An antibody Fv against the RRM domain of yeast eIF3 subunit B

Let's begin with the surface the antibody covers, on the RRM domain of eukaryotic translation initiation factor 3 subunit B from Saccharomyces cerevisiae. It is part helix and part loop, and it mixes hydrophobic side chains, many of them leucines, with lysines, arginines and an aspartate. Every structure here, and every verdict on binding, is a computer model's prediction rather than a measurement.

Here is the target: QYIVVNGAPVIPSAKVPVLKKALTSLFSKAGKVVNMEFPIDEATGKTKGFLFVECGSMNDAKKIIKSFHGKRLDLKHRLFLYTMKD

And here is the starting Fv: VH: QVQLVQSGAEVKKPGSSVKVSCKASGGTFDLDTIHWVRQAPGQGLEWMGEIDLLTDEIDYNQRFKGRVTITADESTSTAYMELSSLRSEDTAVYYCARRPELMGRYALDIWGQGTLVTVSS VL: DIVMTQTPLSLSVTPGQPASISCRSSQSLKEGDDDRFLHWYLQKPGQSPQLLIYEVSNRASGVPDRFSGSGSGTDFTLKISRVEAEDVGVYYCMQNFELPITFGQGTKLEIK

Structure prediction before any mutation:
Amino acid sequence: QYIVVNGAPVIPSAKVPVLKKALTSLFSKAGKVVNMEFPIDEATGKTKGFLFVECGSMNDAKKIIKSFHGKRLDLKHRLFLYTMKD
Amino acid sequence: QVQLVQSGAEVKKPGSSVKVSCKASGGTFDLDTIHWVRQAPGQGLEWMGEIDLLTDEIDYNQRFKGRVTITADESTSTAYMELSSLRSEDTAVYYCARRPELMGRYALDIWGQGTLVTVSS
Amino acid sequence: DIVMTQTPLSLSVTPGQPASISCRSSQSLKEGDDDRFLHWYLQKPGQSPQLLIYEVSNRASGVPDRFSGSGSGTDFTLKISRVEAEDVGVYYCMQNFELPITFGQGTKLEIK
Repeated sequence: QYIVVNGAPVIPSAKVPVLKKALTSLFSKAGKVVNMEFPIDEATGKTKGFLFVECGSMNDAKKIIKSFHGKRLDLKHRLFLYTMKD
Repeated sequence: QVQLVQSGAEVKKPGSSVKVSCKASGGTFDLDTIHWVRQAPGQGLEWMGEIDLLTDEIDYNQRFKGRVTITADESTSTAYMELSSLRSEDTAVYYCARRPELMGRYALDIWGQGTLVTVSS
Repeated sequence: DIVMTQTPLSLSVTPGQPASISCRSSQSLKEGDDDRFLHWYLQKPGQSPQLLIYEVSNRASGVPDRFSGSGSGTDFTLKISRVEAEDVGVYYCMQNFELPITFGQGTKLEIK
């Protein structure tokens, strides 16, 4: 089951592993995370400000959304999380 | 343990510049936001700006109007603050401070020891 | 800019007696249910500021339980249930609800 995380920082592609590890650790406190994918803008070499999270189940996805939707990641970035229809 | 160690005290003439370093040890530097705060003698705390080491974004307090430049060197885990066009009222202790966790704690929980900058003729 | 106003600016307390410091913001520091943007620092004589209370009411590591924080919106309070000699210094509230980060003017605590 997939969720979309919007409002994430735009970062260089080289820093994706650092953010992926941190967000996996953070979201895993609420529900099982299987994978994360960060779309890259080829023109800039940076992420697009959103990512996809594959969750262990629909229940895991709902727990992650409930815990983090509308929450500030930092002073300048607020996360918005939505379920994805396959 | 997470520590921030700053460069030593400096005496400067009006109109010159100063560059203060802040070296981090422990923790994950790439996730940090490094902040700069100054304190004039007998005065309160004044936030100068920050660098977000994840996004490379920098934010300045507009009160400094382009006199402050904040940079970082990730290979040495060191942040820098440069204040230009120094005036006597810039005499202060300059601190670096950090927030080491995403979404955990917004407070500045680790502070450097401070760097006294004295501006006099 | 959010103005943070502390009262009193100076406080002289007999050891063992309580102390209370008020911090008021010029606008609400609450966004929906999120009210984690008010923090307290203690600067002991000759030292860097140190985190005392984060996110309104949480004590930082190593801070004795005689320190407590409370409040919401625009009005926040730091209380010391029983002042000890080691508590002397200047107390600052800080908001990071929006940039620029701003501090209160400080409250100097002295022992009578």

Binder residues take H: for the heavy chain or L: for the light, and target residues have no prefix. Numbering runs sequentially along each chain, without an antibody scheme.

At the outset, CDR-H1 rests on the helical residues V18 and A22. CDR-H2 covers I11 and L19 and forms salt bridges with K15 and K76. CDR-H3 lies along the loop around L73, while the light chain meets R72, L75 and R78. Each round makes one or two swaps in the best design so far, which we call the template.

Round 1. Our model estimates that H:L53I with H:Y106L does not change binding. H:53, in CDR-H2, keeps its hydrogen bond to K15, which uses the backbone and so needs no particular side chain. In CDR-H3, tyrosine lies against R72 and hydrogen-bonds to its backbone, whereas leucine only grazes L73 and D74. That loss has no evident net cost, and the starting design remains the template.

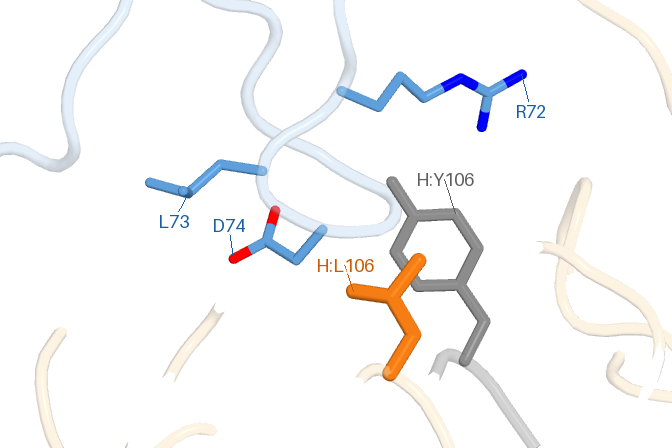
H:Y106L beside R72, L73 and D74, with the old side chain in gray, the new one in orange and target residues in blue. Dashes in these pictures mark polar contacts in a single prediction; the text follows the consensus of the predictions, so the two can differ.

Round 2. H:M103L with L:F97L on this target is a probable wash. Like methionine, leucine at H:103 nestles among L26, F68, K71, R72 and L73 and pairs its backbone with that of L73. L:97, in CDR-L3, keeps its backbone hydrogen bond to R72. Similar hydrophobic residues seem to do the same jobs, and we keep neither swap.

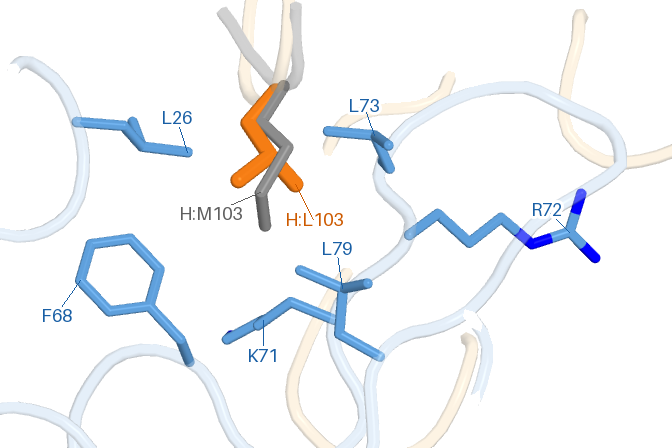
H:M103L among target residues L26, F68, K71, R72, L73 and L79.

Round 3. Carrying H:T55N and H:Y106F, the Fv is predicted to bind no differently from the template. Asparagine in CDR-H2 just brushes the loop from P9 to I11, as threonine does. Phenylalanine gives up tyrosine's hydrogen bond but extends its packing from R72 to D74 and L75, and H:E50 gains a salt bridge with K76. These changes may cancel, and the template stands.

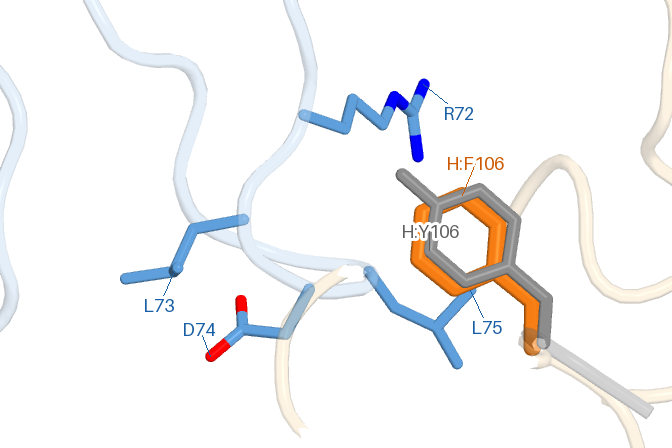
H:Y106F beside target residues R72 to L75.

Round 4. Our comment on H:D30L with H:Y106L is that the pair seems to help predicted binding greatly. In CDR-H1, leucine replaces a charged group against V18, plausibly a better match for a hydrophobic valine. H:L106 loses tyrosine's hydrogen bond but now lies against R72, D74 and L75, while H:R99 reaches L75 and H:L102 reaches L19. Round 1 hints that H:D30L matters more, but neither swap is tested alone. Both enter the template.

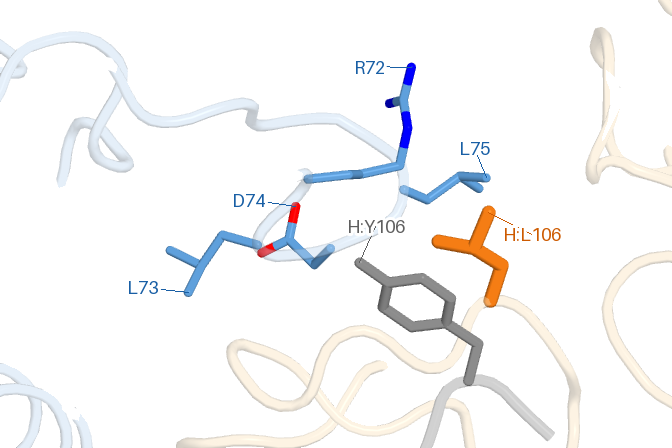
H:Y106L beside target residues R72 to L75.

Round 5. Applied to the template, H:L53F with L:R36Q is predicted to disfavor binding. The backbone bond from H:53 to K15 survives, and glutamine in CDR-L1 removes a positive charge near R72, which we might expect to be welcome. The contacts do not explain the decline, and we drop both swaps.

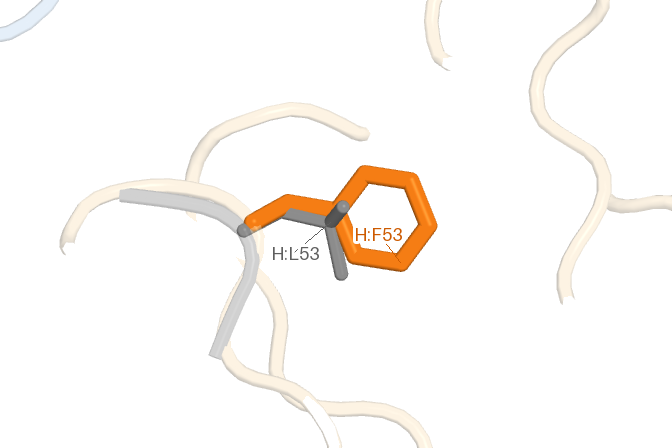
H:L53F, with no target residue close enough to draw.

Round 6. The model estimates that H:L53F with H:L102W sharply diminishes binding. H:53 again holds its bond to K15. In CDR-H3, tryptophan keeps leucine's partners, L19 and L73, and adds L23 and D74, but H:R99 leaves L75 and H:L106 leaves R72. The big ring may unsettle its own loop, although H:L53F could share the blame. The template is unchanged.

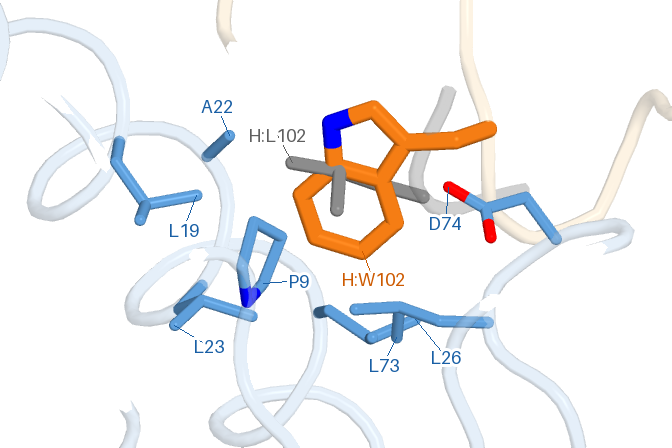
H:L102W among target residues including L19, L23, L73 and D74.

Round 7. H:L53I with H:R99Q is a probable impairment, and a large one. Isoleucine preserves the bond to K15, and glutamine in CDR-H3 touches L75 as arginine does, though H:L106 slips off L75. H:D52 also comes close to the like-charged D74, so perhaps the arginine helps balance an acidic neighborhood. H:L53I appears in a neutral pair in round 1, which casts suspicion on H:R99Q without settling it. We keep neither.

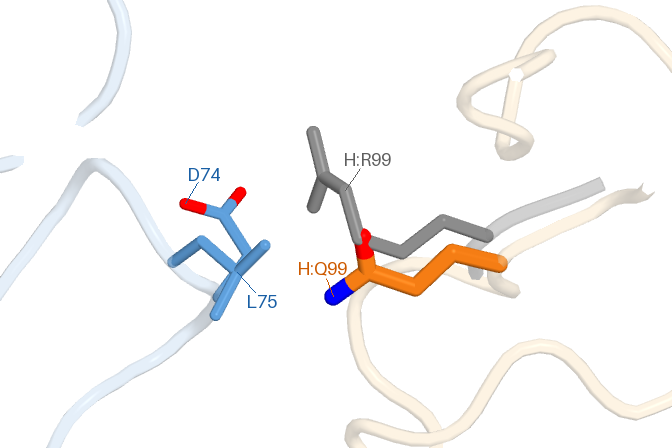
H:R99Q beside target residues D74 and L75.

Round 8. With H:L102F and L:N96F, the Fv is expected to be a weaker binder than the template. Phenylalanine at H:102 finds no lasting contact, giving up leucine's hold on L19 and L73. L:96, in CDR-L3, meets L75 before and after. The lost hydrophobic packing is a plausible cause, though we cannot separate the swaps, and both are set aside.

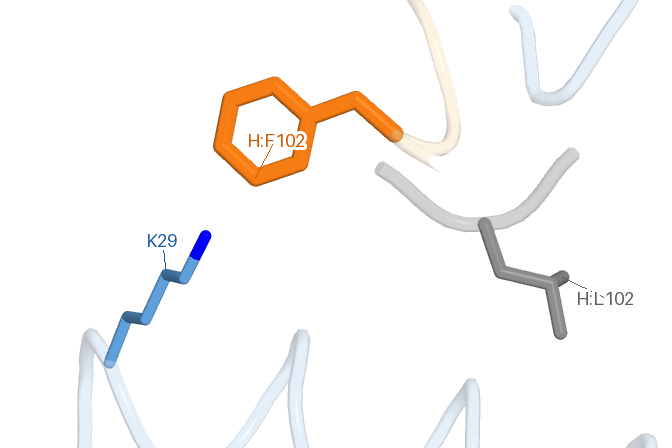
H:L102F with target residue K29, the old binder overlaid on the new pose.

Round 9. The note on H:L106K is that it seems to hurt modelled binding. Leucine sits against R72, D74 and L75, while lysine makes no stable contact, and the salt bridge from L:D34 to R78 disappears too. We might imagine lysine pairing with D74, but this spot appears to prefer an uncharged, hydrophobic side chain. Leucine stays.

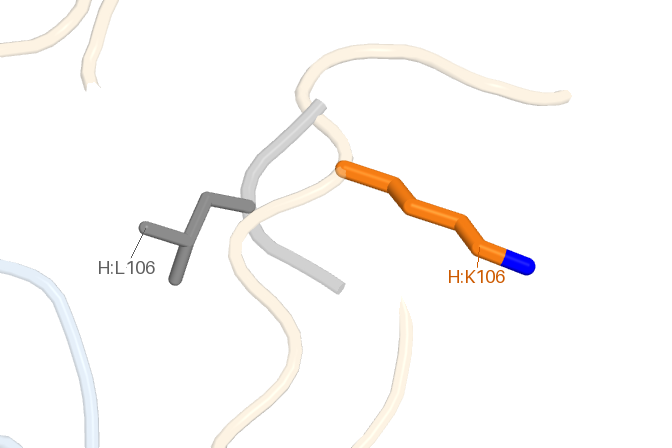
H:L106K, the old binder overlaid on the new pose, with no target residue near enough to draw.

Round 10. Added to the template, H:T28H with H:L102Y disfavors binding in the prediction. Histidine in CDR-H1 loses threonine's faint touch on V18. Tyrosine leaves L19 and L73 and merely skims A22 and L26. Three different aromatics at H:102 now accompany a decline, suggesting that leucine's shape fits best, although each comes with a second swap. Nothing carries forward.

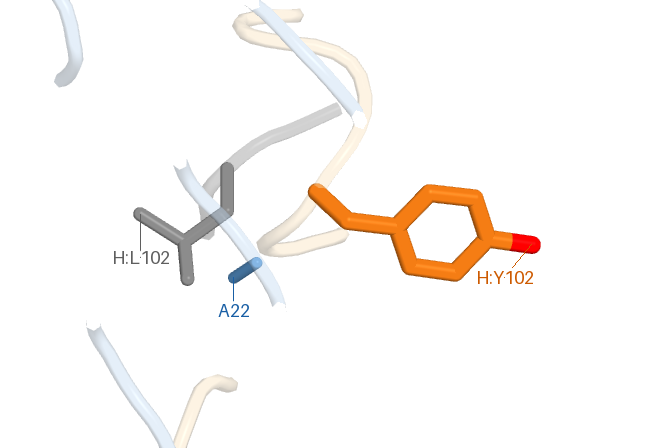
H:L102Y with target residue A22, the old binder overlaid on the new pose.

Round 11. Our model estimates that H:L30F greatly diminishes binding. Leucine rests against V18, but phenylalanine hardly engages it, and new contacts from CDR-H3 to D74 and A22 do not compensate. This single swap suggests that being hydrophobic is not enough here, and that shape matters too. We retain leucine.

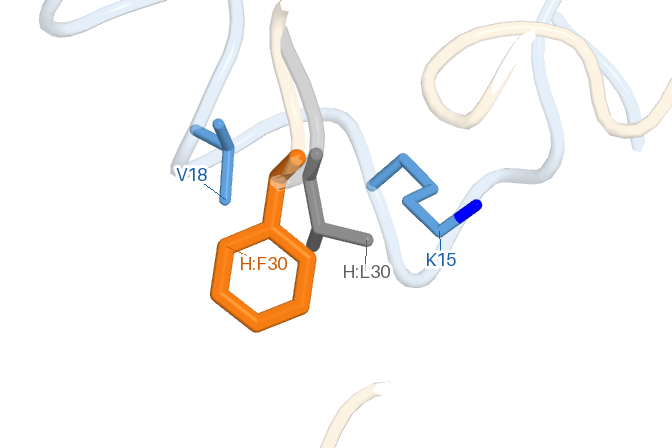
H:L30F beside target residues K15 and V18.

Round 12. H:L54Y on this target is a probable impairment. Tyrosine in CDR-H2 keeps leucine's contacts with P9, I11 and L19 and adds a hydrogen bond to D74. However, H:L102 loses L19, H:L106 loses D74, and H:D52 approaches that same aspartate. The new bond may not repay the disturbance to its neighbors, and the template keeps leucine.

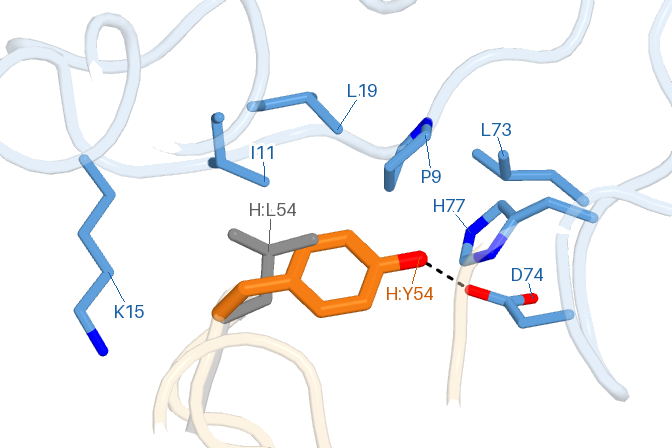
H:L54Y among target residues including P9, I11, L19 and D74.

Round 13. Carrying H:T55F, the Fv is predicted to be a much weaker binder than the template. Where threonine only skirts the surface, phenylalanine presses against P9, I11, L19, L73, D74 and H77. But notice the price: H:L54 loses P9 and I11, and framework residue H:E74 loses its salt bridge with K15. The ring seems to take its neighbor's place, and we stay with threonine.

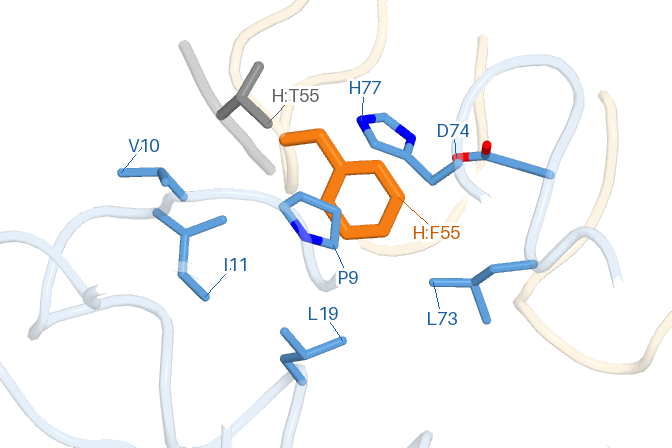
H:T55F among target residues including P9, I11, L19, L73, D74 and H77.

Round 14. Our comment on H:D32W with L:V56I is that they seem to help predicted binding. Neither position, in CDR-H1 and CDR-L2 respectively, holds a consistent contact with the target before or after. Elsewhere H:M103 gains packing against R72, H:L54 loses P9, and H:D52 nears D74. These shifts offer no clear explanation, so the effect may be indirect. Both swaps join the template.

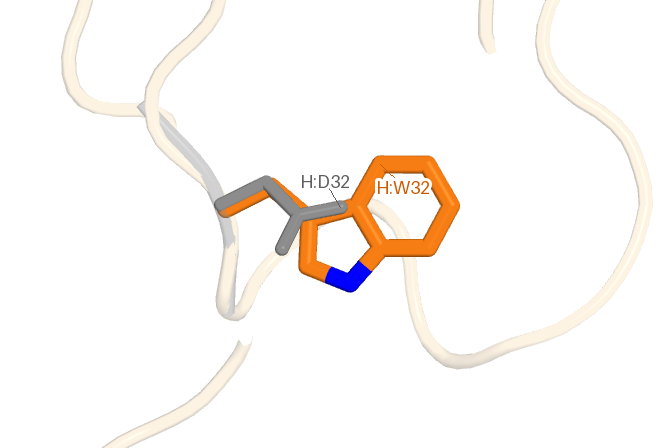
H:D32W, with no target residue close enough to draw.

Round 15. Applied to the template, L:F37I is computed to disfavor binding. The phenylalanine in CDR-L1 spans R72 and L75, while isoleucine reaches only L75. A flat aromatic ring is a good partner for arginine, and losing that contact probably explains the decline. Phenylalanine stays.

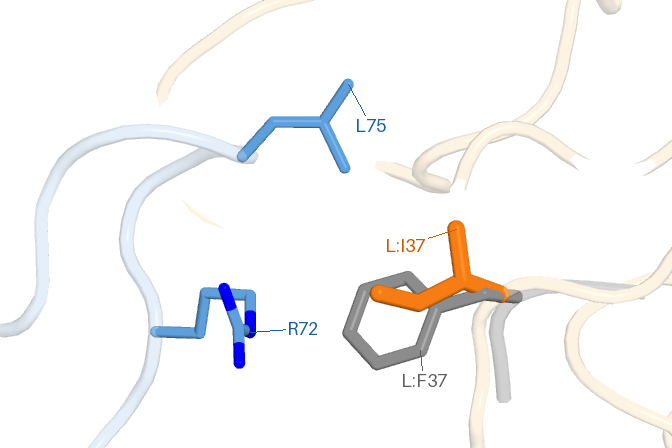
L:F37I beside target residues R72 and L75.

Round 16. The model estimates that L:D34N with L:N96Q diminishes binding. Asparagine in CDR-L1 has roughly aspartate's shape without its charge, and the salt bridge with R72 goes. Glutamine still meets L75, but H:R99 comes off L75 and H:L106 off R72. Either the lost charge pair or the looser packing could be responsible, and we take neither swap.

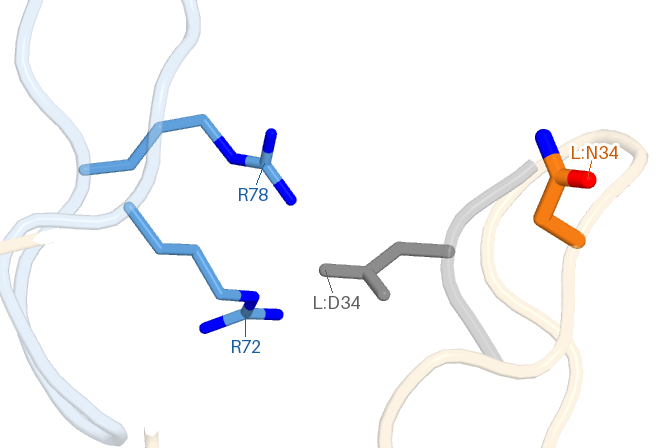
L:D34N beside target residues R72 and R78.

Round 17. L:E31H on this target is a probable wash. Glutamate in CDR-L1 forms salt bridges with R72 and R78, and histidine holds neither. Meanwhile H:E50 pairs with K76, H:L54 regains P9 and L:R36 settles against R72. Those gains may compensate, or the original bridges may be worth little. The template keeps glutamate.

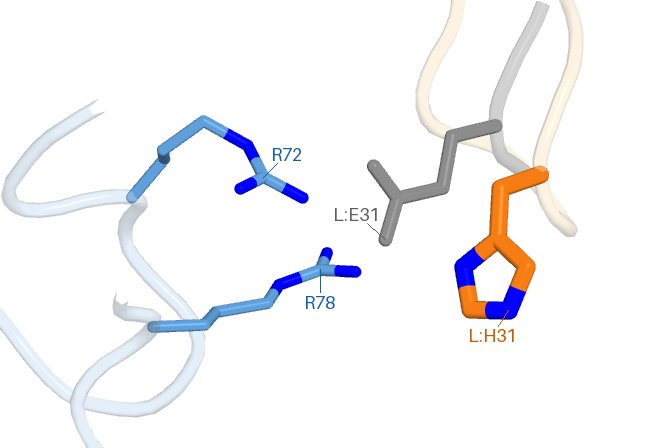
L:E31H beside target residues R72 and R78.

Round 18. Carrying H:E101G, the Fv is predicted to be a stronger binder than the template. The glutamate in CDR-H3 has no lasting target contact, and glycine only brushes L73 and D74. Next door, however, H:L102 gains a backbone-to-backbone hydrogen bond with L73, and H:D52 is no longer close to D74. Glycine's flexibility may let the loop settle, and shedding a negative charge near D74 may also help. We keep the swap.

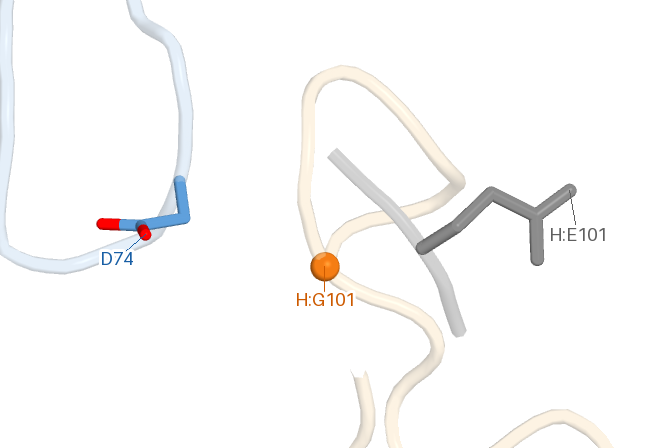
H:E101G beside target residue D74.

That gives us the best design of the series, carrying H:D30L, H:D32W, H:E101G, H:Y106L and L:V56I. It is predicted to bind far better than the start, and its interface is modelled with confidence.

Here is its sequence: VH: QVQLVQSGAEVKKPGSSVKVSCKASGGTFLLWTIHWVRQAPGQGLEWMGEIDLLTDEIDYNQRFKGRVTITADESTSTAYMELSSLRSEDTAVYYCARRPGLMGRLALDIWGQGTLVTVSS VL: DIVMTQTPLSLSVTPGQPASISCRSSQSLKEGDDDRFLHWYLQKPGQSPQLLIYEISNRASGVPDRFSGSGSGTDFTLKISRVEAEDVGVYYCMQNFELPITFGQGTKLEIK

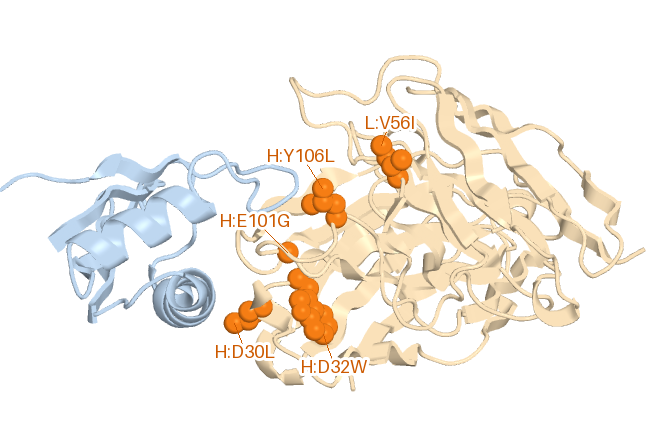
The whole final complex, with the target in pale blue, the binder in pale orange and side chains that differ from the start as orange spheres.

So what does this target want from a binder? The predictions favor medium-sized aliphatic side chains on its hydrophobic patches: leucine at H:30 against V18, at H:54 against I11 and L19, at H:102 against L19 and L73, and at H:106 along R72, D74 and L75. H:103 reaches L26 and F68, apparently as well with leucine as with methionine. The backbones of H:102 and H:103 both bond to L73, an arrangement that glycine at H:101 seems to assist.

Around that core, the favored design has an aromatic ring at L:37 against R72 and keeps arginine at H:99. Acidic residues face the target's positive charges: H:D56 and H:E74 at K15, H:E57 and H:D59 at K76, and L:D34 at R72 and R78. Those heavy-chain acids are never swapped, so their worth is untested, and the one at L:31 appears dispensable. H:W32 and L:I56 are favored as a pair, for reasons the contacts leave open.

The predictions argue against aromatic rings at H:30, H:54, H:55 and probably H:102, and against lysine at H:106. Above all, be wary of a bigger side chain that gains contacts at its neighbors' expense.